Side-chain replacements in a minibinder against a bacterial release factor glutamine methyltransferase

The site on this bacterial release factor glutamine methyltransferase posed a mixed chemical problem. Nonpolar side chains on its strands lay beside glycine-rich loops with exposed backbone and a helix bearing arginine, so a binder had to cover a greasy surface while accommodating polar groups at its edges. All structures and binding outcomes described here were computed, and none was measured.

Target sequence: MKLGALYRELRDALRRAGVDTPELDARMLTADAAGLSPGDIVLREDAEVDPAREALARAHVAARCGGTPVGRILGRREFWGLELSLSPATLEPRPDTETLVEAVLARAGGEAAPVLADIGTGSGAIAIAVLTALPEACAVATDISLEALATARANALRHGVDGRMLFVQGSYGAPLGAGFDWIVSNPPYIASAEVDRLAREVREHDPRRALDGGADGLDAYRAIVPAARHSLRPGGRLAVEIGADQGAEVAELMAENGFFDVEIIRDLAGRPRVVSGCRAR

Starting 70-residue binder: MSLRELLEEAVKEVRKRRDKPGSIYRKDGIFILVSEDGNIYASLAGDAFITGHPNVDELLAAAKRRRRRR

In the starting model, the binder's Ile24, Phe31, Leu33 and Tyr41 rested on the target's strands, while its Ser23 and Glu36 hydrogen-bonded to the target loop spanning Pro175 to Ala178. This design served as the first lead, and each candidate was built from the current lead and compared with it. All replacements were in the binder, and the residues they contacted belonged to the target.

Phe31→Arg with Tyr41→Phe probably impaired binding severely. Phe31, on the second strand, had lain against Val115, Cys138, Ala139 and Arg164 through Leu166, and Tyr41, on the third, against Val168. The candidate could not be placed reliably. A positive charge in a largely nonpolar patch beside Arg164 was a plausible cause, although the lost tyrosine hydroxyl may have contributed.

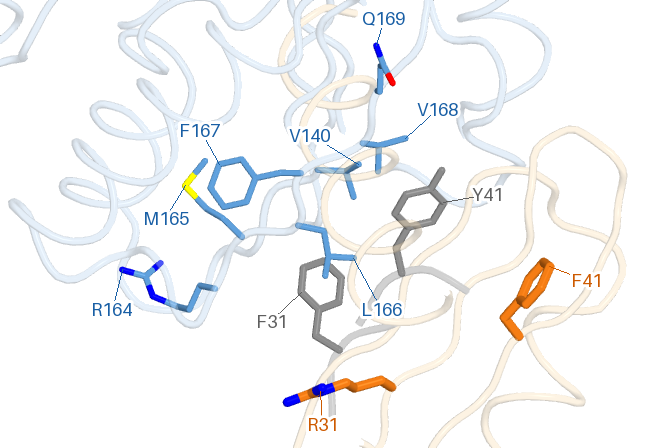
Phe31→Arg and Tyr41→Phe overlaid on the earlier pose near target Arg164, Leu166 and Val168, with old side chains gray, new ones orange and target residues blue. Dashes in these pictures mark polar contacts in a single prediction; the description keeps to bonds found in a majority of the models.

Ser35→Asp, Ala48→Leu and Arg66→His together appeared detrimental to predicted binding. Strand residue Ser35 had grazed Pro175, loop residue Ala48 had brushed Asp162, Met165 and Phe167, and Arg66 on the second helix had sat near the like-charged Arg153. No dependable pose emerged. Leucine may have been too bulky, or aspartate ill suited to a proline neighbour.

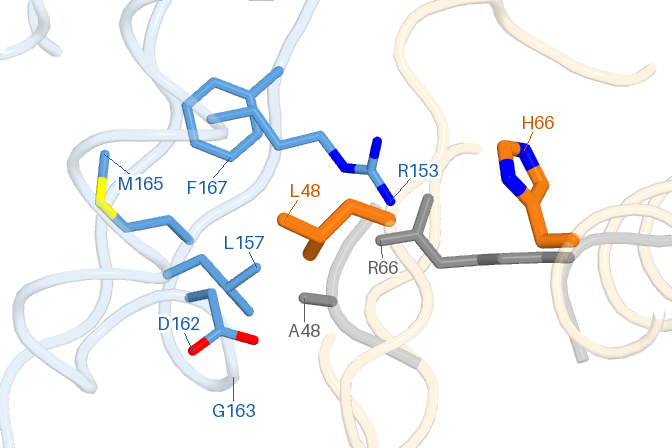
Ala48→Leu and Arg66→His with target Arg153, Asp162, Met165 and Phe167.

The computed outcome of Arg66→Glu alone was essentially no change in engagement of the target. The like-charge pairing with Arg153 disappeared, but the glutamate found no steady partner, and the binder's Arg70 approached Arg153 instead. Glu36 also lost its backbone hydrogen bond to Pro175 and its packing against His230. One repulsion may simply have replaced another, and the starting design remained the lead.

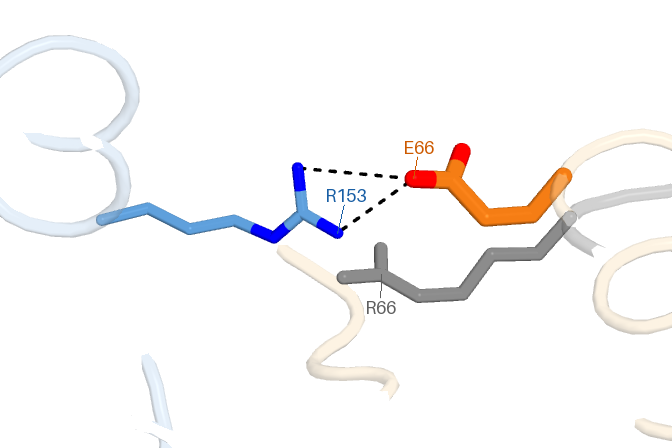
Arg66→Glu with target Arg153.

The variant with Gly22→Val and Phe49→Asp was predicted to bind far less tightly than the current lead. These loop residues had only skimmed Ala178 and Phe167, respectively, and the candidate had no trustworthy pose. Such light contacts did not explain the loss, though branched valine might have strained its loop and aspartate would have been a poor neighbour for an aromatic ring.

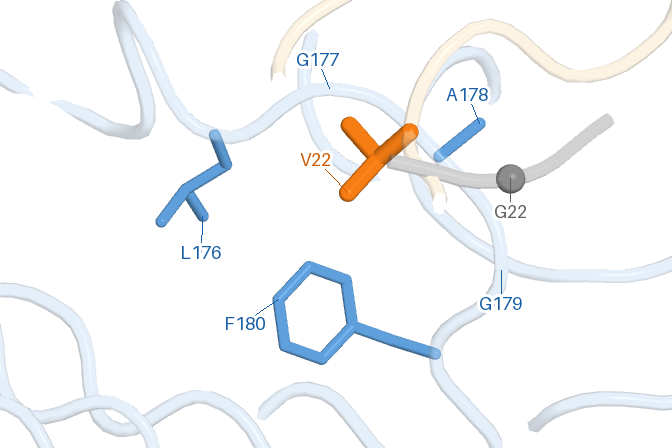
Gly22→Val overlaid on the earlier pose beside target Gly177, Ala178 and Gly179.

According to the prediction, Val34→Ile, Ala48→Ser and Phe49→Ile made the binder much worse at holding the target. Val34, on the second strand, had made no steady contact, while the two loop residues had lightly touched Phe167 and, for Ala48, Asp162 and Met165. The binding geometry became uncertain, for reasons the contacts did not reveal.

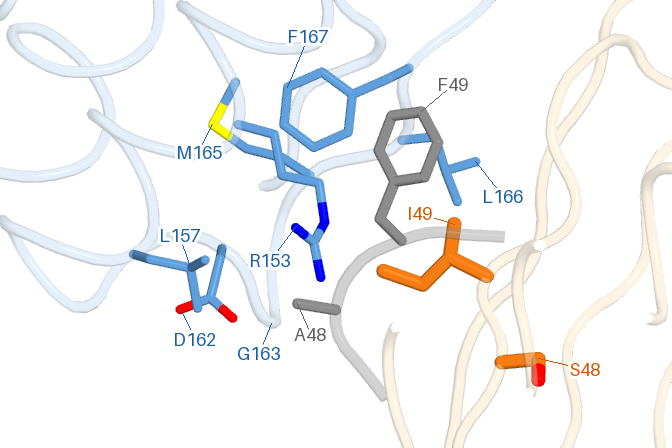
Ala48→Ser and Phe49→Ile overlaid on the earlier pose near target Asp162, Met165 and Phe167.

The binder with Ser43→Asn was a stronger predicted hit and became the current lead. On the third strand, serine had made a hydrogen bond to the backbone of Gly163, whereas asparagine bonded to the backbones of Asp162 and Met165. Its longer amide, able both to donate and to accept, probably matched this stretch of main chain better. The gain came despite lost hydrogen bonds from Ser23 to Ala178 and from Arg26 to Ala113, and lost packing of Phe31 on Ala139.

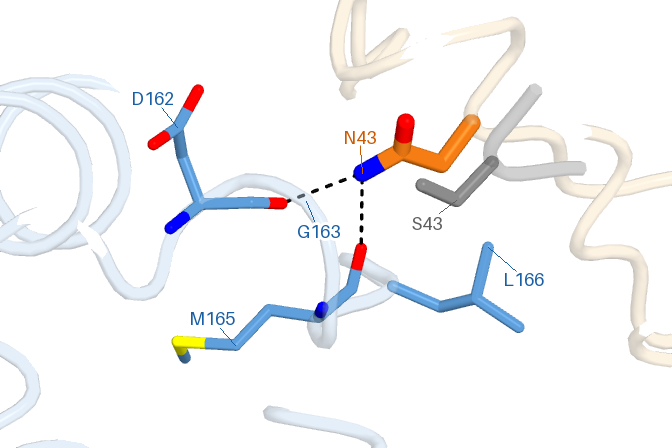
Ser43→Asn with target Asp162, Gly163 and Met165.

Phe31→His, Ala42→Arg and Ala48→Arg probably weakened binding greatly. In the lead, Phe31 covered Cys138 and Arg164 through Leu166, and strand residue Ala42 grazed Leu166. Ala48 lay against Phe167, with its backbone hydrogen-bonded to Arg153. The candidate had no reliable placement, perhaps because a more polar ring and two long cations suited neither the nonpolar surface nor its arginines.

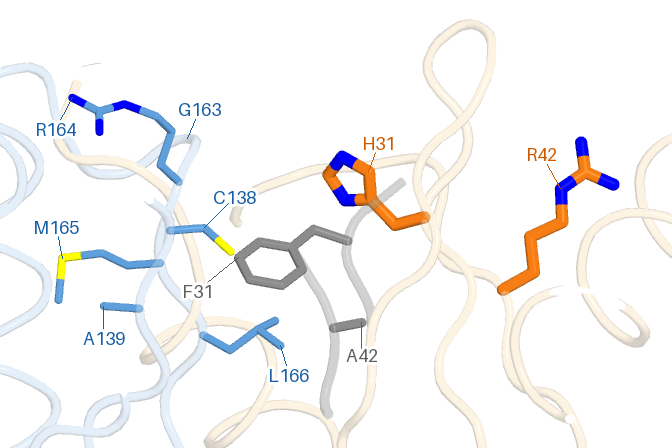
Phe31→His and Ala42→Arg overlaid on the earlier pose near target Cys138, Arg164 and Leu166.

Gly22→Asn with Ile50→Leu appeared beneficial to predicted binding, and both were carried forward. Residue 22 went from skimming Leu176, Gly177 and Ala178 to skimming only Ala178. Loop residue 50 kept the same partners, Leu149, Ala150, Arg153 and Phe167. Leucine's different branching may have fitted better between helix and strand, but the contacts neither explained the gain nor assigned it to one replacement.

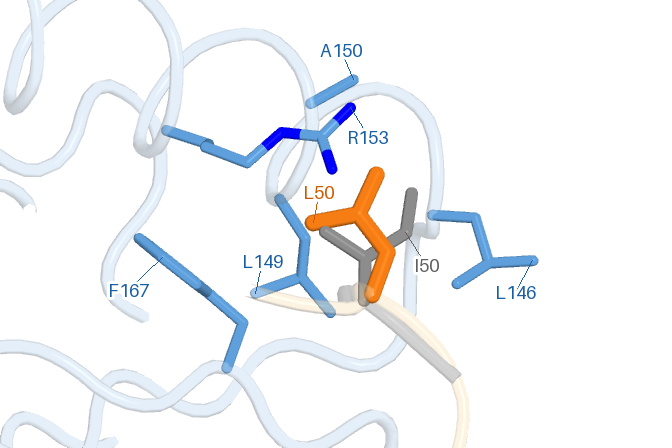
Ile50→Leu with target Leu149, Ala150, Arg153 and Phe167.

The modelled outcome of Phe31→Tyr, Ala42→Gly and Asn43→Gln was a large loss of engagement, with no credible pose. A hydroxyl may have been unwelcome where Phe31 met Cys138 and Leu166, and glycine, which removed the methyl group near Leu166, may have loosened the strand. Glutamine's extra carbon could also have carried the amide past the backbone of Asp162 and Met165.

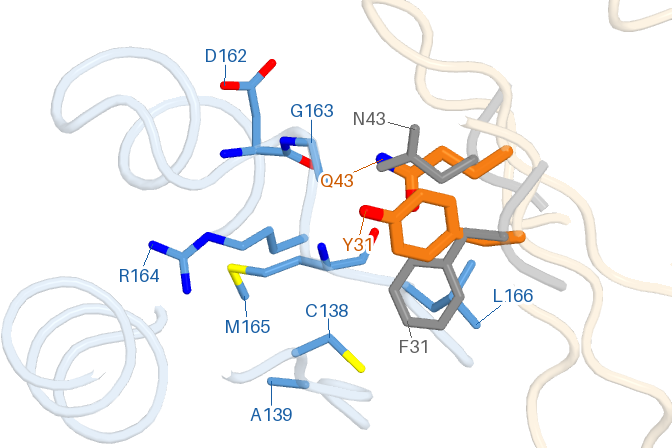
Phe31→Tyr and Asn43→Gln overlaid on the earlier pose near target Cys138, Asp162, Met165 and Leu166.

The variant with Lys20→Ala, Asn43→Tyr and Leu50→Met was expected to bind much less tightly than the current lead. Loop residue Lys20 had only brushed Ala178, but Asn43 had bridged two backbone sites and Leu50 had nestled between Phe167 and the target helix. The complex could not be modelled with confidence. Tyrosine was unlikely to reproduce the amide's bonds, and flexible methionine may have packed less well.

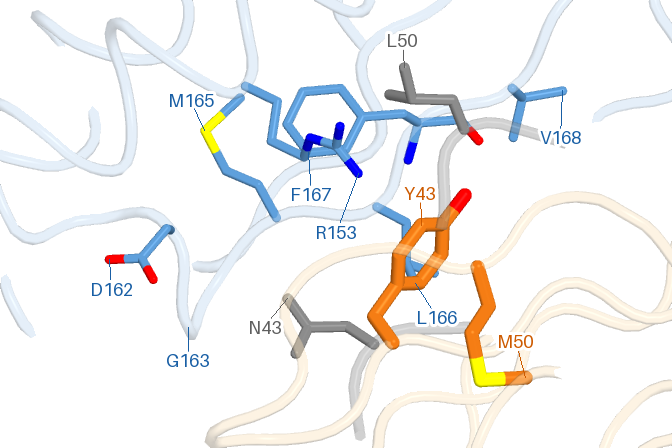
Leu50→Met and Asn43→Tyr overlaid on the earlier pose near target Arg153, Asp162, Met165 and Phe167.

According to the prediction, Ile24→His made the binder far worse at holding the target. Isoleucine on the first strand had packed against Phe180, and with histidine no convincing pose remained. As the sole change, this replacement showed that the position mattered, most likely because a flat, polar ring could not stand in for a branched hydrocarbon.

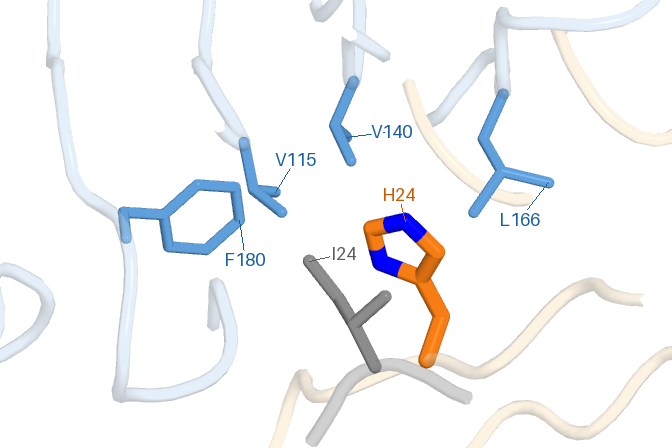
Ile24→His overlaid on the earlier pose near target Val115 and Phe180.

The binder with Ser35→Glu and Tyr41→Arg was a much weaker predicted hit. It adopted a different pose, in which neither new residue kept a steady contact. Serine's light touch on Pro175 and tyrosine's packing on Val168 were both gone, suggesting that long, charged side chains were poor partners for these nonpolar residues.

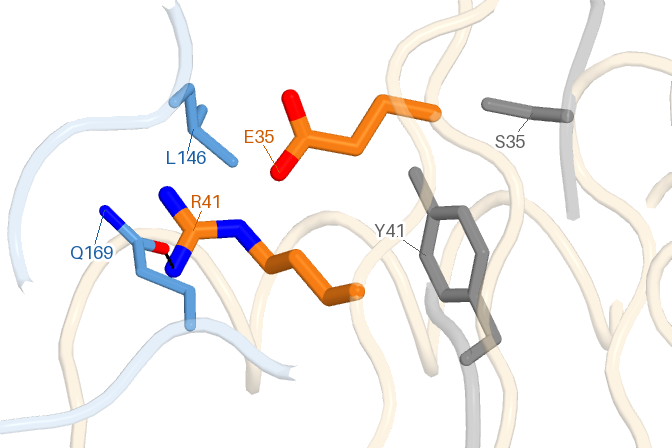
Tyr41→Arg and Ser35→Glu, with the old binder overlaid on the new pose, near target Leu146 and Gln169.

Asn22→Val, Leu33→Asp and Asn55→Ser probably impaired binding heavily, and the pose was left undetermined. Asn22 had grazed Ala178 and loop residue Asn55 had lacked a steady partner, whereas Leu33 on the second strand had rested on Val140. The cost of burying a carboxylate against valine was the likeliest explanation, though it was not tested alone.

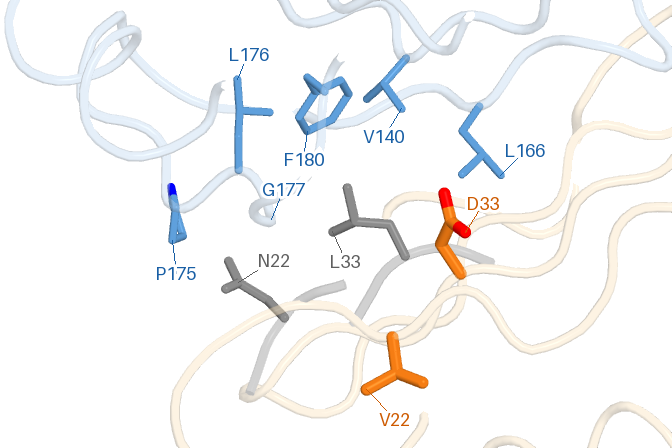
Leu33→Asp and Asn22→Val overlaid on the earlier pose near target Val140, Gly177 and Phe180.

Val34→Ile, Ser35→Thr and Arg65→Glu appeared beneficial to computed binding, and this candidate became the current lead. Isoleucine now just reached Leu176, and threonine packed against it, where serine had only brushed Pro175. Residue 65, on the second helix, had no steady contact before or after. The added methyl groups plausibly improved coverage of Leu176, but no single replacement could be credited, and Val34→Ile had earlier been part of an unfavorable combination.

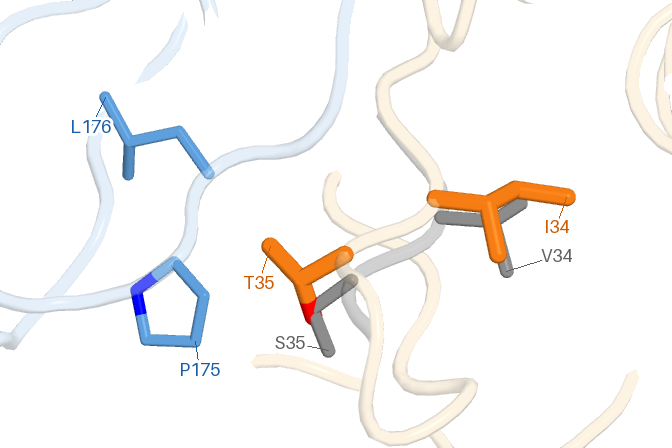
Ser35→Thr and Val34→Ile with target Pro175 and Leu176.

The predicted outcome of Ala42→Met, Asn43→Met and Gly46→Gln was a steep loss of engagement, without a dependable pose. Methionine could not supply Asn43's side-chain hydrogen bonds to Asp162 and Met165. The other replacements may have added crowding where Ala42 had skimmed Leu166 and loop residue Gly46 had skimmed Asp162 and Gly163.

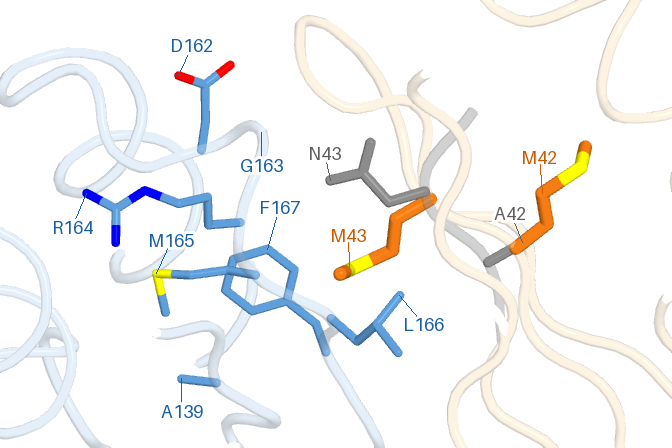
Asn43→Met and Ala42→Met overlaid on the earlier pose near target Asp162, Met165 and Leu166.

The variant with Asn22→Tyr, Ile24→Ala and Tyr41→Trp was predicted to bind less tightly than the current lead. Tyr22 only brushed Gly177 and Ala178, much as asparagine had brushed Ala178 and Gly179. Trp41 kept Val168 and added Gln169, but Ala24 merely grazed Val115, where isoleucine had packed against both Val115 and Phe180. The binder's Ser23 also lost its packing on Gly177. The lost nonpolar contact probably outweighed anything the larger ring offered.

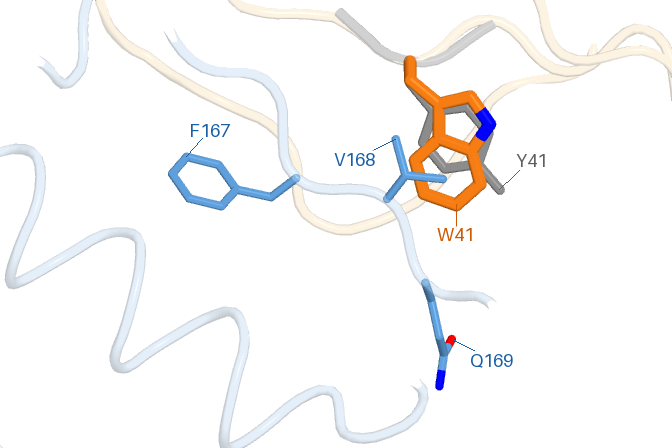
Tyr41→Trp with target Phe167, Val168 and Gln169.

The best design overall carried Gly22→Asn, Val34→Ile, Ser35→Thr, Ser43→Asn, Ile50→Leu and Arg65→Glu. Its interface was modelled with confidence, and its predicted binding was far better than that of the starting design.

Final binder: MSLRELLEEAVKEVRKRRDKPNSIYRKDGIFILITEDGNIYANLAGDAFLTGHPNVDELLAAAKERRRRR

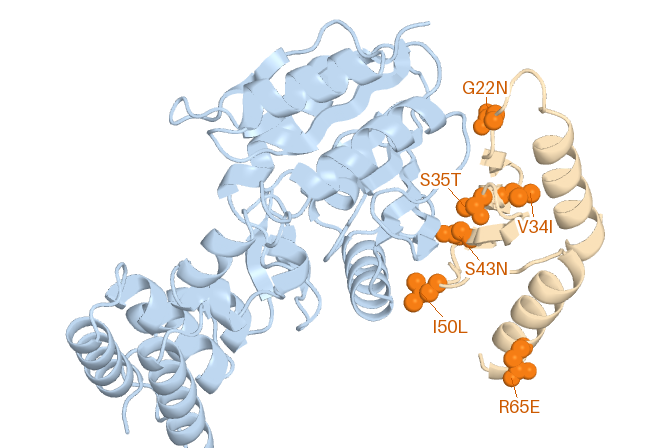
The final complex, with the target pale blue, the binder pale orange and side chains that differ from the start shown as orange spheres.

The predictions favored a binder that met the target's strands with nonpolar side chains: Ile24 on Val115 and Phe180, Phe31 on Cys138 and Arg164 through Leu166, Leu33 on Val140, and Tyr41 on Val168. At the edges they favored Leu50 between Phe167 and the target helix, and a small, uncharged Thr35 against Leu176. Hydrogen bonds came from Asn43 to the backbone of Asp162 and Met165, Ser23 to Ala178, Glu36 to His230, and the Ala48 backbone to Arg153. The preferences for asparagine at 43 and isoleucine at 24 had the firmest support, since each was tested by a single replacement.

The remaining evidence came mostly from combined replacements. It argued against charged or more polar side chains at binder positions 31 and 33, charges at 35 and 41, a small residue at 24, bulk at 42 and 48, and exchanging the short amide at 43 for a larger side chain. Reversing the charge at 66 alone brought no predicted benefit.